# A nanobody interface with Coenzyme PQQ synthesis D

Target, Coenzyme PQQ synthesis D: MKRSEDFSLRNVGGQDILVPLGAKVLDMNALITLNATGRIVWELLAQDRSLEYLVTEVVKEFDIDEDSARGDVQAFLNELGRLGLLKT

Starting nanobody: EVQLVESGGGLVQPGGSLRLSCAASGFTIIFARLYWVRQAPGKGLEWVATINSEGGNTYYVDSVKGRFTISRDNAKKSLYLQMNSLRAEDTAVYYCARGPAFMRVYKDGNPPFDYRGQGTLVTVSS

Computed backbone of the complex, before any changes:
Amino acid sequence: MKRSEDFSLRNVGGQDILVPLGAKVLDMNALITLNATGRIVWELLAQDRSLEYLVTEVVKEFDIDEDSARGDVQAFLNELGRLGLLKT
Amino acid sequence: EVQLVESGGGLVQPGGSLRLSCAASGFTIIFARLYWVRQAPGKGLEWVATINSEGGNTYYVDSVKGRFTISRDNAKKSLYLQMNSLRAEDTAVYYCARGPAFMRVYKDGNPPFDYRGQGTLVTVSS
Repeated sequence: MKRSEDFSLRNVGGQDILVPLGAKVLDMNALITLNATGRIVWELLAQDRSLEYLVTEVVKEFDIDEDSARGDVQAFLNELGRLGLLKT
Repeated sequence: EVQLVESGGGLVQPGGSLRLSCAASGFTIIFARLYWVRQAPGKGLEWVATINSEGGNTYYVDSVKGRFTISRDNAKKSLYLQMNSLRAEDTAVYYCARGPAFMRVYKDGNPPFDYRGQGTLVTVSS
């Protein structure tokens, strides 16, 4: 899994915002923001990563229960895919 | 299953204080932005306060700025609302709410939340 190159992450007023690029700007119907955990996963997705890799990095960064982290990371990736934020 | 359980509501005089608590379970709390929302009698839901996953960024509706303080304790899986200088207009059922983990999609300018608790009643009456 790898993030789409059609979006750029910008910090505006303390908020991390996914800004569409090129033709995507014309289709903007929603504002998408990331929290700190979302930013970390988004940055890791600059390269092709497995679910297990992402879960391992999130567990390390936040020192949290792996089973809970896996569920939440999987839900995030599913939503990224639904919104066209992952590279096809 | 996601659960959010509010407590600390009650009857208080104008100018008084209350501290609301919310116990969260069934999700990774540090992944989520958390909210306090309220519903006054006969009114719709009003967003009151929000806190990011790390606790560093807080935002408040103008009517409570300087009087209410949102905080979180991620180790205890808890969210708090310290309410000072309470007014009759603060009378409402207060709900703890969770935003989507990792990211938020705004469609009509208001932040969506996907889960809320059963609420705790705050009554401010002279």

The site on the target combines a strand, L31 to L34, with a neighbouring helical face. The helices carry nonpolar residues such as V41, V58, F62, F76 and L83 alongside the charged D72, E79 and R82, while loops contribute N29, A30, N35 and I64.

Every structure and change in binding described here is a computational prediction, not an experimental observation. All mutations are in the binder, and each variant is built from and compared with the reference, the best design so far. Numbering runs sequentially along each chain and follows no antibody scheme.

## The CDR loops

The first variant changes I to W at position 30 and F to Y at position 31 in CDR1, and F to H at position 102 in CDR3. The starting design has no reliable placement on the target, so the old residues have no assignable contacts. The sequence containing these mutations is predicted to bind more loosely. Its placement is also uncertain, leaving no structural explanation.

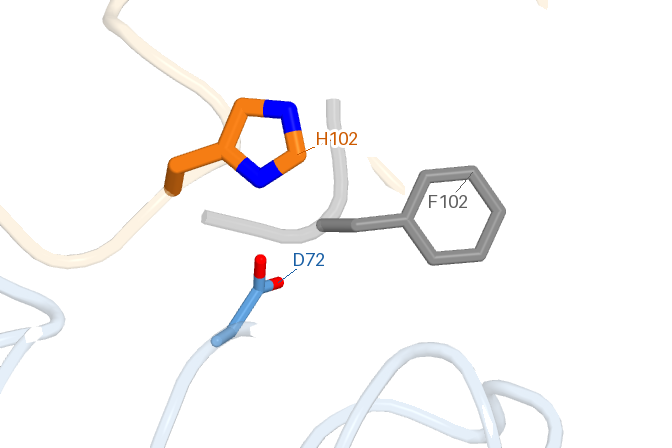
F to H at position 102 near target D72, with the old binder laid onto the new pose; close-ups show old side chains in gray, new ones in orange and target residues in blue. Only one of the repeated predictions is pictured each time, with dashes for its possible hydrogen bonds; the text counts only contacts that most of the models share.

Again from the start, a variant changes F to N at position 31, R to T at position 33 and, in CDR2, E to Y at position 54. Upon these mutations, the complex is expected to form less readily. No dependable pose emerges to show why, and the starting design remains the reference.

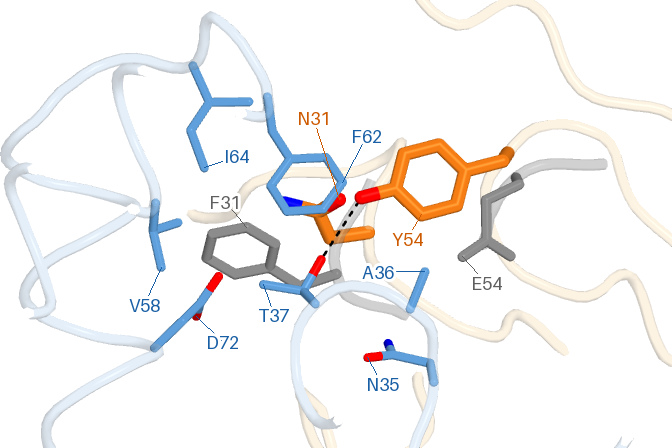
F to N at position 31 and E to Y at position 54, with target N35, T37, V58, F62, I64 and D72.

The next variant pairs T to Y at position 28 with E to T at position 54, neither old residue having a known partner. The model suggests that the pair leaves affinity lower than before. The binder still cannot be placed with confidence, and both mutations are dropped.

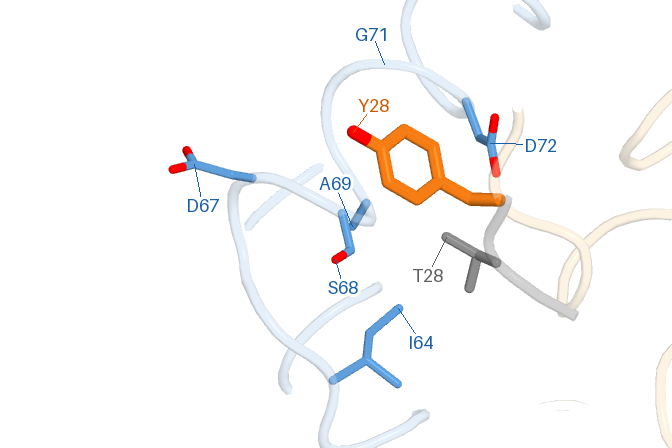
T to Y at position 28, with target I64, S68, A69 and D72.

In CDR3, a variant changes A to P at position 101 and Y to H at position 106, again with no earlier contacts to compare. When it comes to this pair, predicted binding gets better, and the variant becomes the reference. The binder now takes a defined pose: P101 rests on target D72 and A75, while H106 lies against target L31 and hydrogen bonds with it, backbone to backbone. Proline may restrict the loop to a suitable shape, though neither mutation is tested alone.

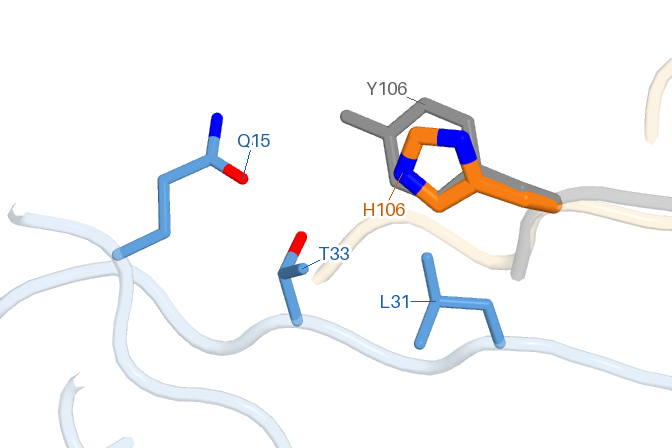
Y to H at position 106, with target Q15, L31 and T33.

## Around the target's strand

Binder S53 only grazes target N35, and binder K107 sits against target A30. A variant changes S to L at position 53 and K to N at position 107. For predicted binding, the pair is about neutral, and the reference stands. L53 finds no steady partner, N107 just brushes target N29 and A30, and binder H106 gains a hydrogen bond to target T33. Either the old side chains contribute little or small gains and losses cancel.

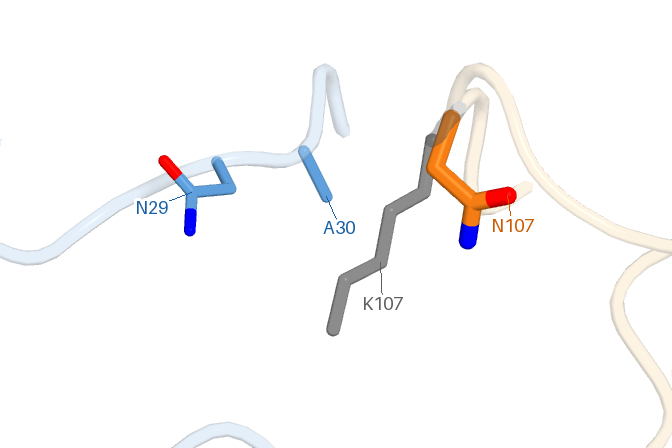
K to N at position 107, with target N29 and A30.

The next variant changes M to I at position 103, R to Q at position 104 and K to E at position 107. In the reference, M103 contacts target F76 and E79, R104 pairs its backbone with that of target T33, and K107 contacts target A30. The sequence containing these mutations is predicted to bind far more tightly and becomes the reference.

I103 keeps the helix contacts and also reaches target I32 and L34, bridging helix and strand. Q104 retains the backbone pairing and adds a hydrogen bond to target T33. E107 stays on target A30 and forms a salt bridge with R82, although it also lies near the target's like-charged E79. Elsewhere, binder F31 gains a backbone hydrogen bond to target N35, V105 meets target L83, and F102 trades target V73 for V41. Better nonpolar fit and charge pairing plausibly both help, but their shares cannot be separated.

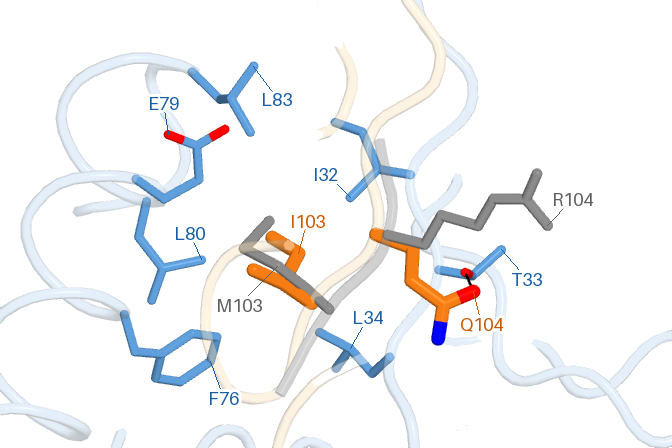
M to I at position 103 and R to Q at position 104, with target I32, T33, L34, F76 and E79.

## The binder's aromatic residues and the helical face

A variant changes F to I at position 31 and D to P at position 108. Besides its backbone bond, binder F31 nestles among target T37, V58, F62, I64 and D72, whereas D108 hardly reaches target N29. Upon these mutations, the complex is predicted to form far less readily, and neither is kept. The pose becomes uncertain. Losing a broadly engaged ring is a plausible cause, though this variant alone cannot exclude the proline.

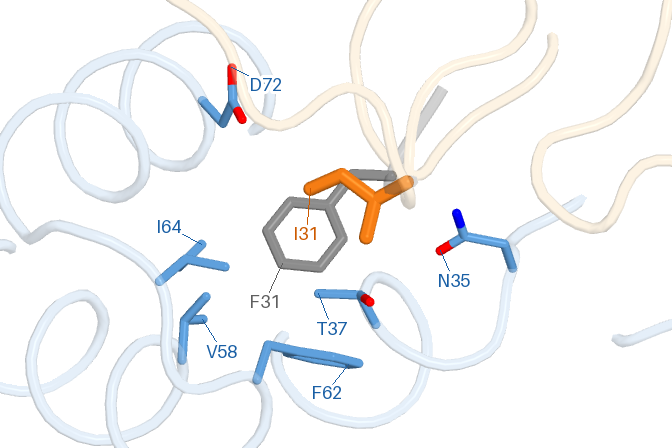
F to I at position 31, with target N35, T37, V58, F62, I64 and D72.

Next come F to Y at position 102, I to L at position 103 and D to S at position 114. Binder F102 pairs its backbone with target N35 and contacts T37, G38, V41, D72 and F76. I103 spans the target's strand and helix, and D114 skims target A75. The model suggests that these mutations leave affinity far lower, so the reference stays.

Y102 keeps the backbone bond but exchanges target V41 for V73, L103 loses target I32 and L34, and S114 remains peripheral. Binder F31 also loses part of its hold. New contacts, including a salt bridge from binder R98 to target D72, apparently cannot compensate for poorer nonpolar packing.

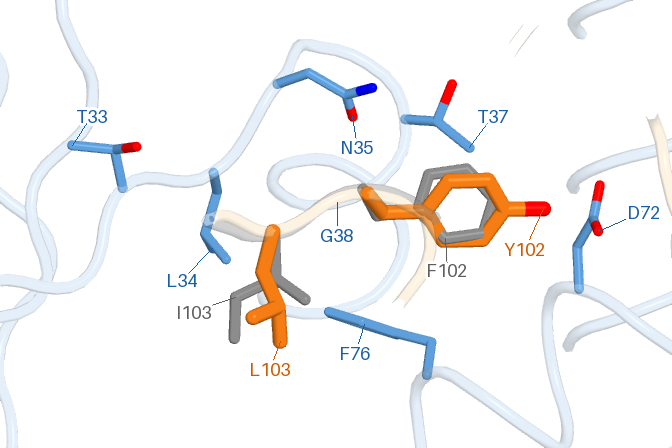
F to Y at position 102 and I to L at position 103, with target L34, N35, T37, G38, D72 and F76.

Another variant combines I to L at position 103 with F to V at position 27, where the phenylalanine lightly touches target S68 and D72. With this combination, modelled binding gets much worse, and it is set aside. V27 has no lasting contact, binder T28 shifts, and F102 loses target V41. L103 again lets go of target I32 and L34, suggesting that isoleucine's branch near the backbone fits this space better, although position 27 may also matter.

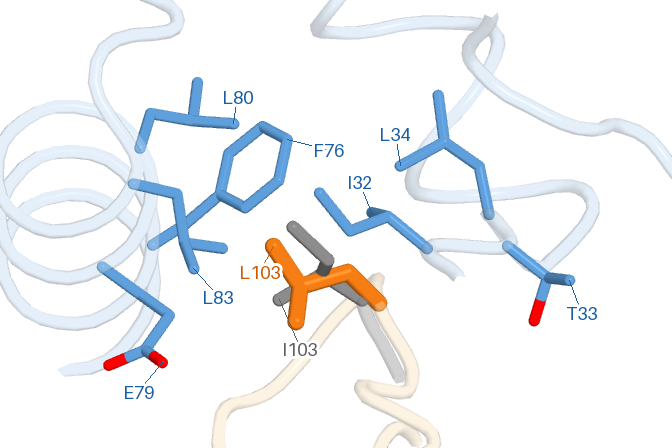
I to L at position 103, with target I32, L34, F76 and E79.

The following variant changes F to W at position 27, R to N at position 98 and F to L at position 102. Binder F27 and R98 sit at the fringe near target D72, while F102 lies extensively against the helices. For predicted binding, the set is strongly detrimental and is not kept. No reliable pose remains. Leucine may underfill the space of the ring at 102, but the other mutations could also disturb the loops.

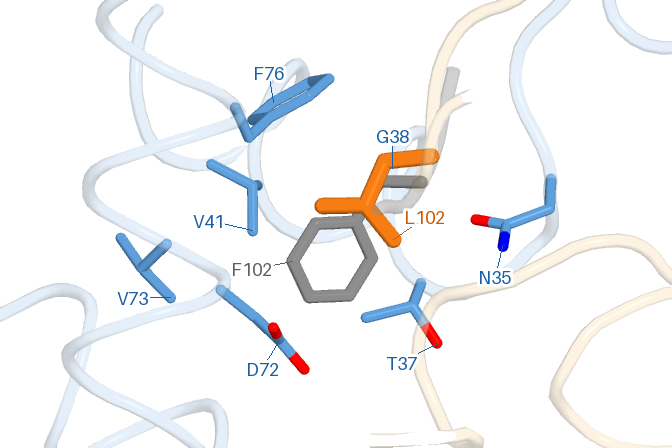
F to L at position 102, with target N35, T37, G38, V41, D72, V73 and F76.

## The middle and flanks of CDR3

Binder P100 rests on target E79, and V105 on target L83. A variant changes P to A at position 100 and V to P at position 105. The sequence containing both is predicted to bind far more loosely, and the reference holds. A100 still touches target E79, but P105 has no stable contact, binder H106 loses its backbone bond to target L31, and I103 loses target L34. Proline lacks a backbone NH and suits strands poorly, so it probably disrupts the pairing here.

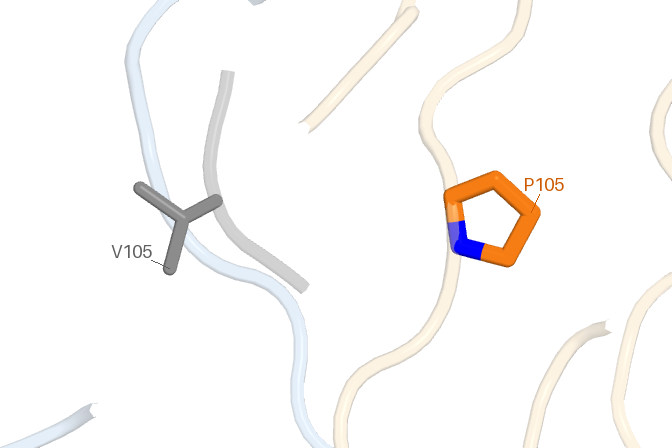
V to P at position 105, with the old binder laid onto the new pose and no target residue close enough to draw.

A variant now joins F to Y at position 102, on the helical face, with Q to A at position 104, whose backbone and side chain both bond to target T33. Upon these mutations, the complex is expected to form far less readily, and both are dropped. A104 keeps only the backbone bond. Y102 again misses target V41, and binder F31 loses target V58 and D72. The added hydroxyl may reposition the ring and unsettle CDR1, though its effect is not isolated.

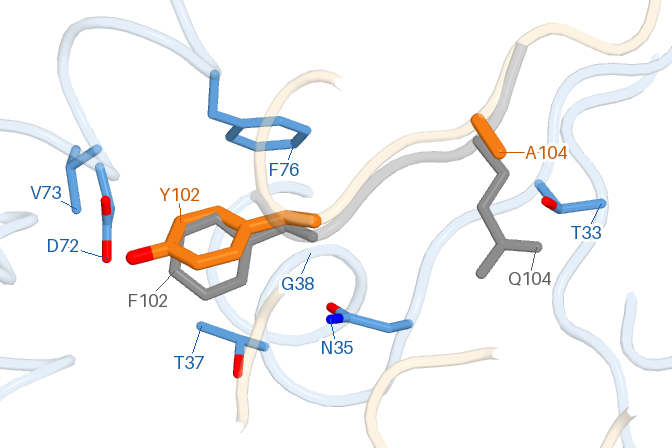
F to Y at position 102 and Q to A at position 104, with target T33, N35, G38, D72 and F76.

The next mutations are I to F at position 103, which bridges strand and helix, and E to I at position 107, which pairs with target R82. The model suggests that they leave affinity far lower, and the reference is unchanged. F103 extends its contacts to target L80 and L83, but binder V105 loses target L83. I107 gives up the salt bridge and takes over binder H106's backbone bond to target L31. The wider reach of the ring seems insufficient to offset a shifted loop and a lost charge pair.

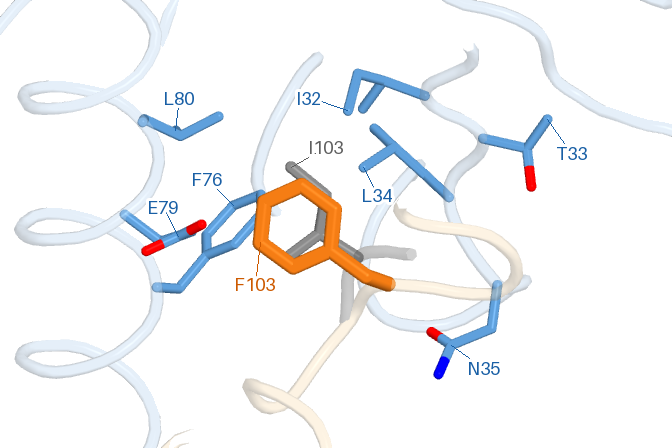
I to F at position 103, with target I32, L34, F76, E79 and L80.

On the flanks, a variant changes P to I at position 100 and D to P at position 108. The old residues lean on target E79 and graze target N29, respectively. When it comes to this pair, predicted binding gets much better, and the variant becomes the reference.

I100 covers target A75 as well as E79, and P108 settles against target N29. Binder F102 adds target V73, and E107 is no longer close to target E79. Added packing, a stiffer loop and less repulsion could all contribute. Since P108 is accommodated here, the earlier loss that included it more likely reflects F to I at position 31.

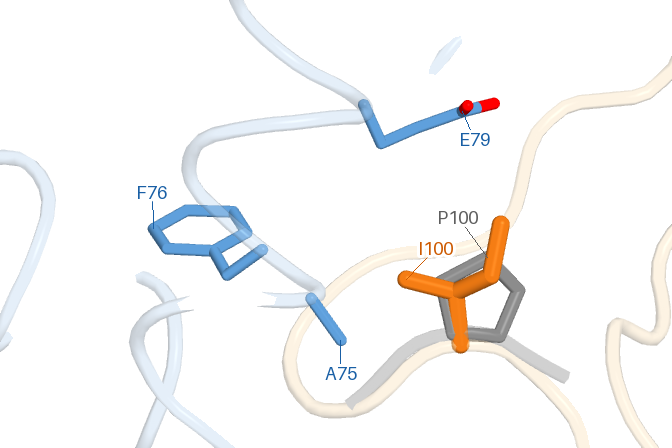
P to I at position 100, with target A75, F76 and E79.

## CDR1 and CDR3 across the site

A variant changes F to I at position 27, F to V at position 31 and I to Y at position 100. Binder F27 is marginal, F31 occupies the patch around target F62, and I100 covers target A75 and E79. For computed binding, the set is severely detrimental and is discarded. The binder has no trustworthy placement, consistent with a need for the ring at 31, though any of these mutations could contribute.

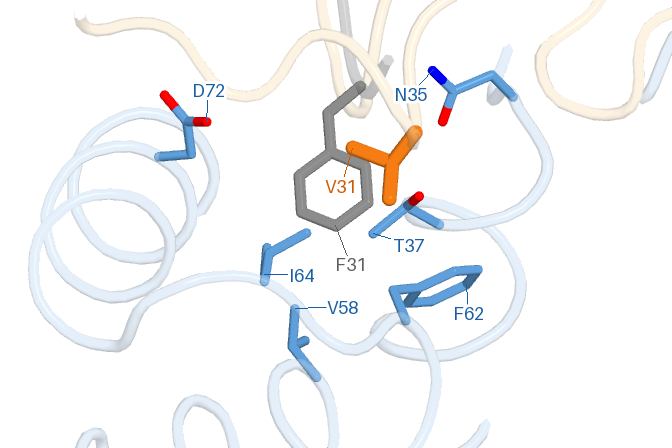
F to V at position 31, with target N35, T37, V58, F62, I64 and D72.

The next variant changes F to Y at position 102, I to L at position 103 and E to Q at position 107. The old residues hold the target's helical face, strand-helix junction and R82, respectively. This sequence is predicted to bind far more loosely and is not carried forward. Y102 loses target V41, L103 loses target I32 and L34, and Q107 keeps target A30 without the salt bridge. Binder F31 also sheds contacts. Even conservative substitutions appear to spoil the match of shape and charge.

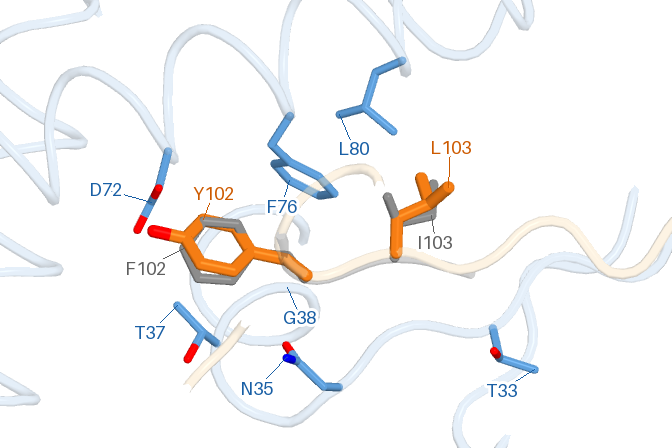
F to Y at position 102 and I to L at position 103, with target N35, T37, G38, D72, F76 and L80.

Another variant changes T to S at position 28, V to S at position 105 and E to T at position 107. Binder T28 touches target I64 and hydrogen bonds to D72, V105 contacts target I32, E79 and L83, and E107 pairs with target R82. Upon these mutations, the complex is predicted to form far less readily, so the reference stays.

S28 keeps its hydrogen bonds but loses target I64. S105 turns to bond with target T33, and T107 replaces binder H106 as the backbone partner of target L31. The new polar contacts probably cannot repay the lost nonpolar packing and salt bridge.

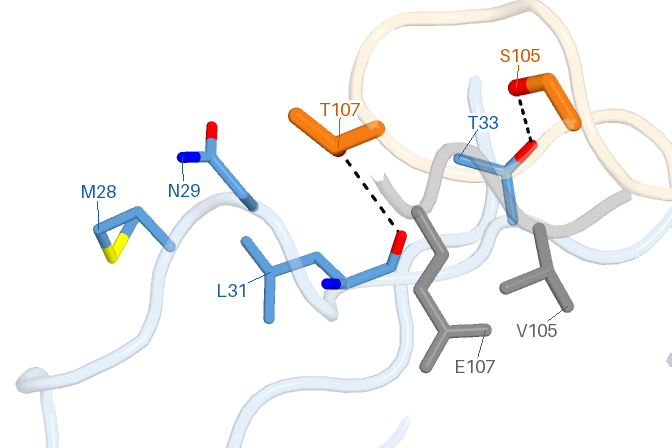
V to S at position 105 and E to T at position 107, with target M28, N29, L31 and T33 and the old binder laid onto the new pose.

A further variant changes T to Y at position 28, P to R at position 101 and I to V at position 103. Binder T28 and P101 both contact target D72, while I103 spans strand and helix. The model suggests that these mutations leave affinity far lower, and none is kept. Without a dependable pose, crowding near target D72 and underfilling at position 103 are only possibilities.

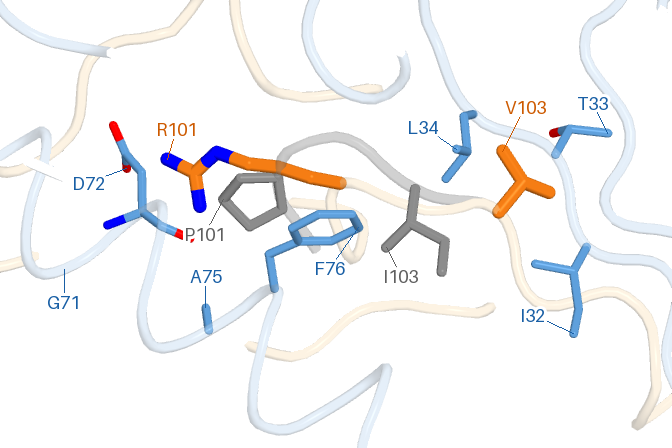
I to V at position 103 and P to R at position 101, with the variant laid onto the earlier pose beside target I32, L34, D72, A75 and F76.

A variant changes I to W at position 103 and E to W at position 107, replacing the residues that contact target L34 and R82, respectively. With these mutations, expected binding gets much worse, and the reference stands. The binder can no longer be placed reliably. Tryptophan may be too bulky at 103, and it cannot form a salt bridge at 107.

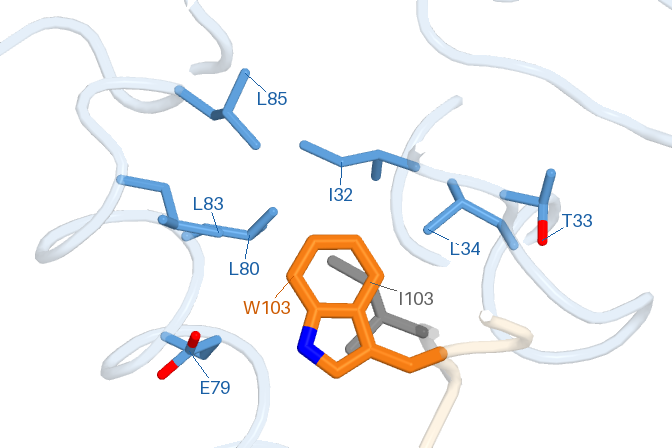
I to W at position 103, with target I32, L34, E79, L80 and L83.

## The whole interface

Best design overall: EVQLVESGGGLVQPGGSLRLSCAASGFTIIFARLYWVRQAPGKGLEWVATINSEGGNTYYVDSVKGRFTISRDNAKKSLYLQMNSLRAEDTAVYYCARGIPFIQVHEPGNPPFDYRGQGTLVTVSS

This design carries I100, P101, I103, Q104, H106, E107 and P108 as its changes from the start, all in CDR3. It is predicted to bind far better than the starting nanobody, with a confidently modelled interface.

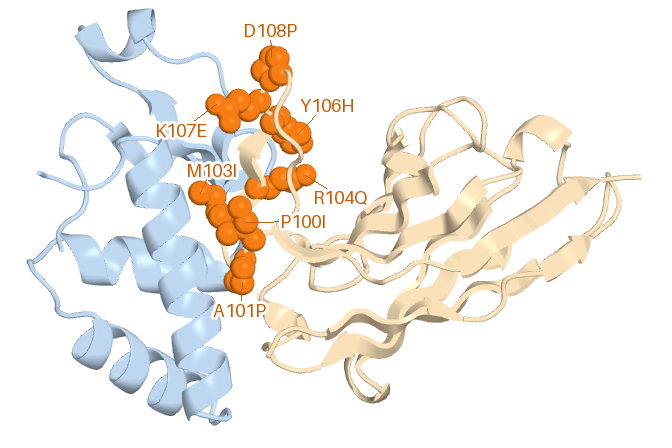
The final complex, with the target in pale blue, the binder in pale orange and side chains that differ from the start as orange spheres.

The predictions favor a CDR3 that pairs with the target's strand while presenting nonpolar side chains to its helices. The backbones of binder F102, Q104 and H106 bond to target N35, T33 and L31, respectively. Phenylalanine at 102 reaches target V41, isoleucine at 103 joins strand to helix, and valine at 105 covers target L83. On the flanks, the favored residues are I100 and P101 against target A75, an acidic residue at 107 for target R82, and P108 against target N29. In CDR1, they are phenylalanine at 31 for the patch around target F62 and threonine at 28 for target D72 and I64.

Because the mutations come in groups, these preferences are inferences. The predictions argue against small aliphatic residues at 31, tyrosine or leucine at 102, replacing isoleucine at 103, proline or serine at 105, and removing the negative charge at 107.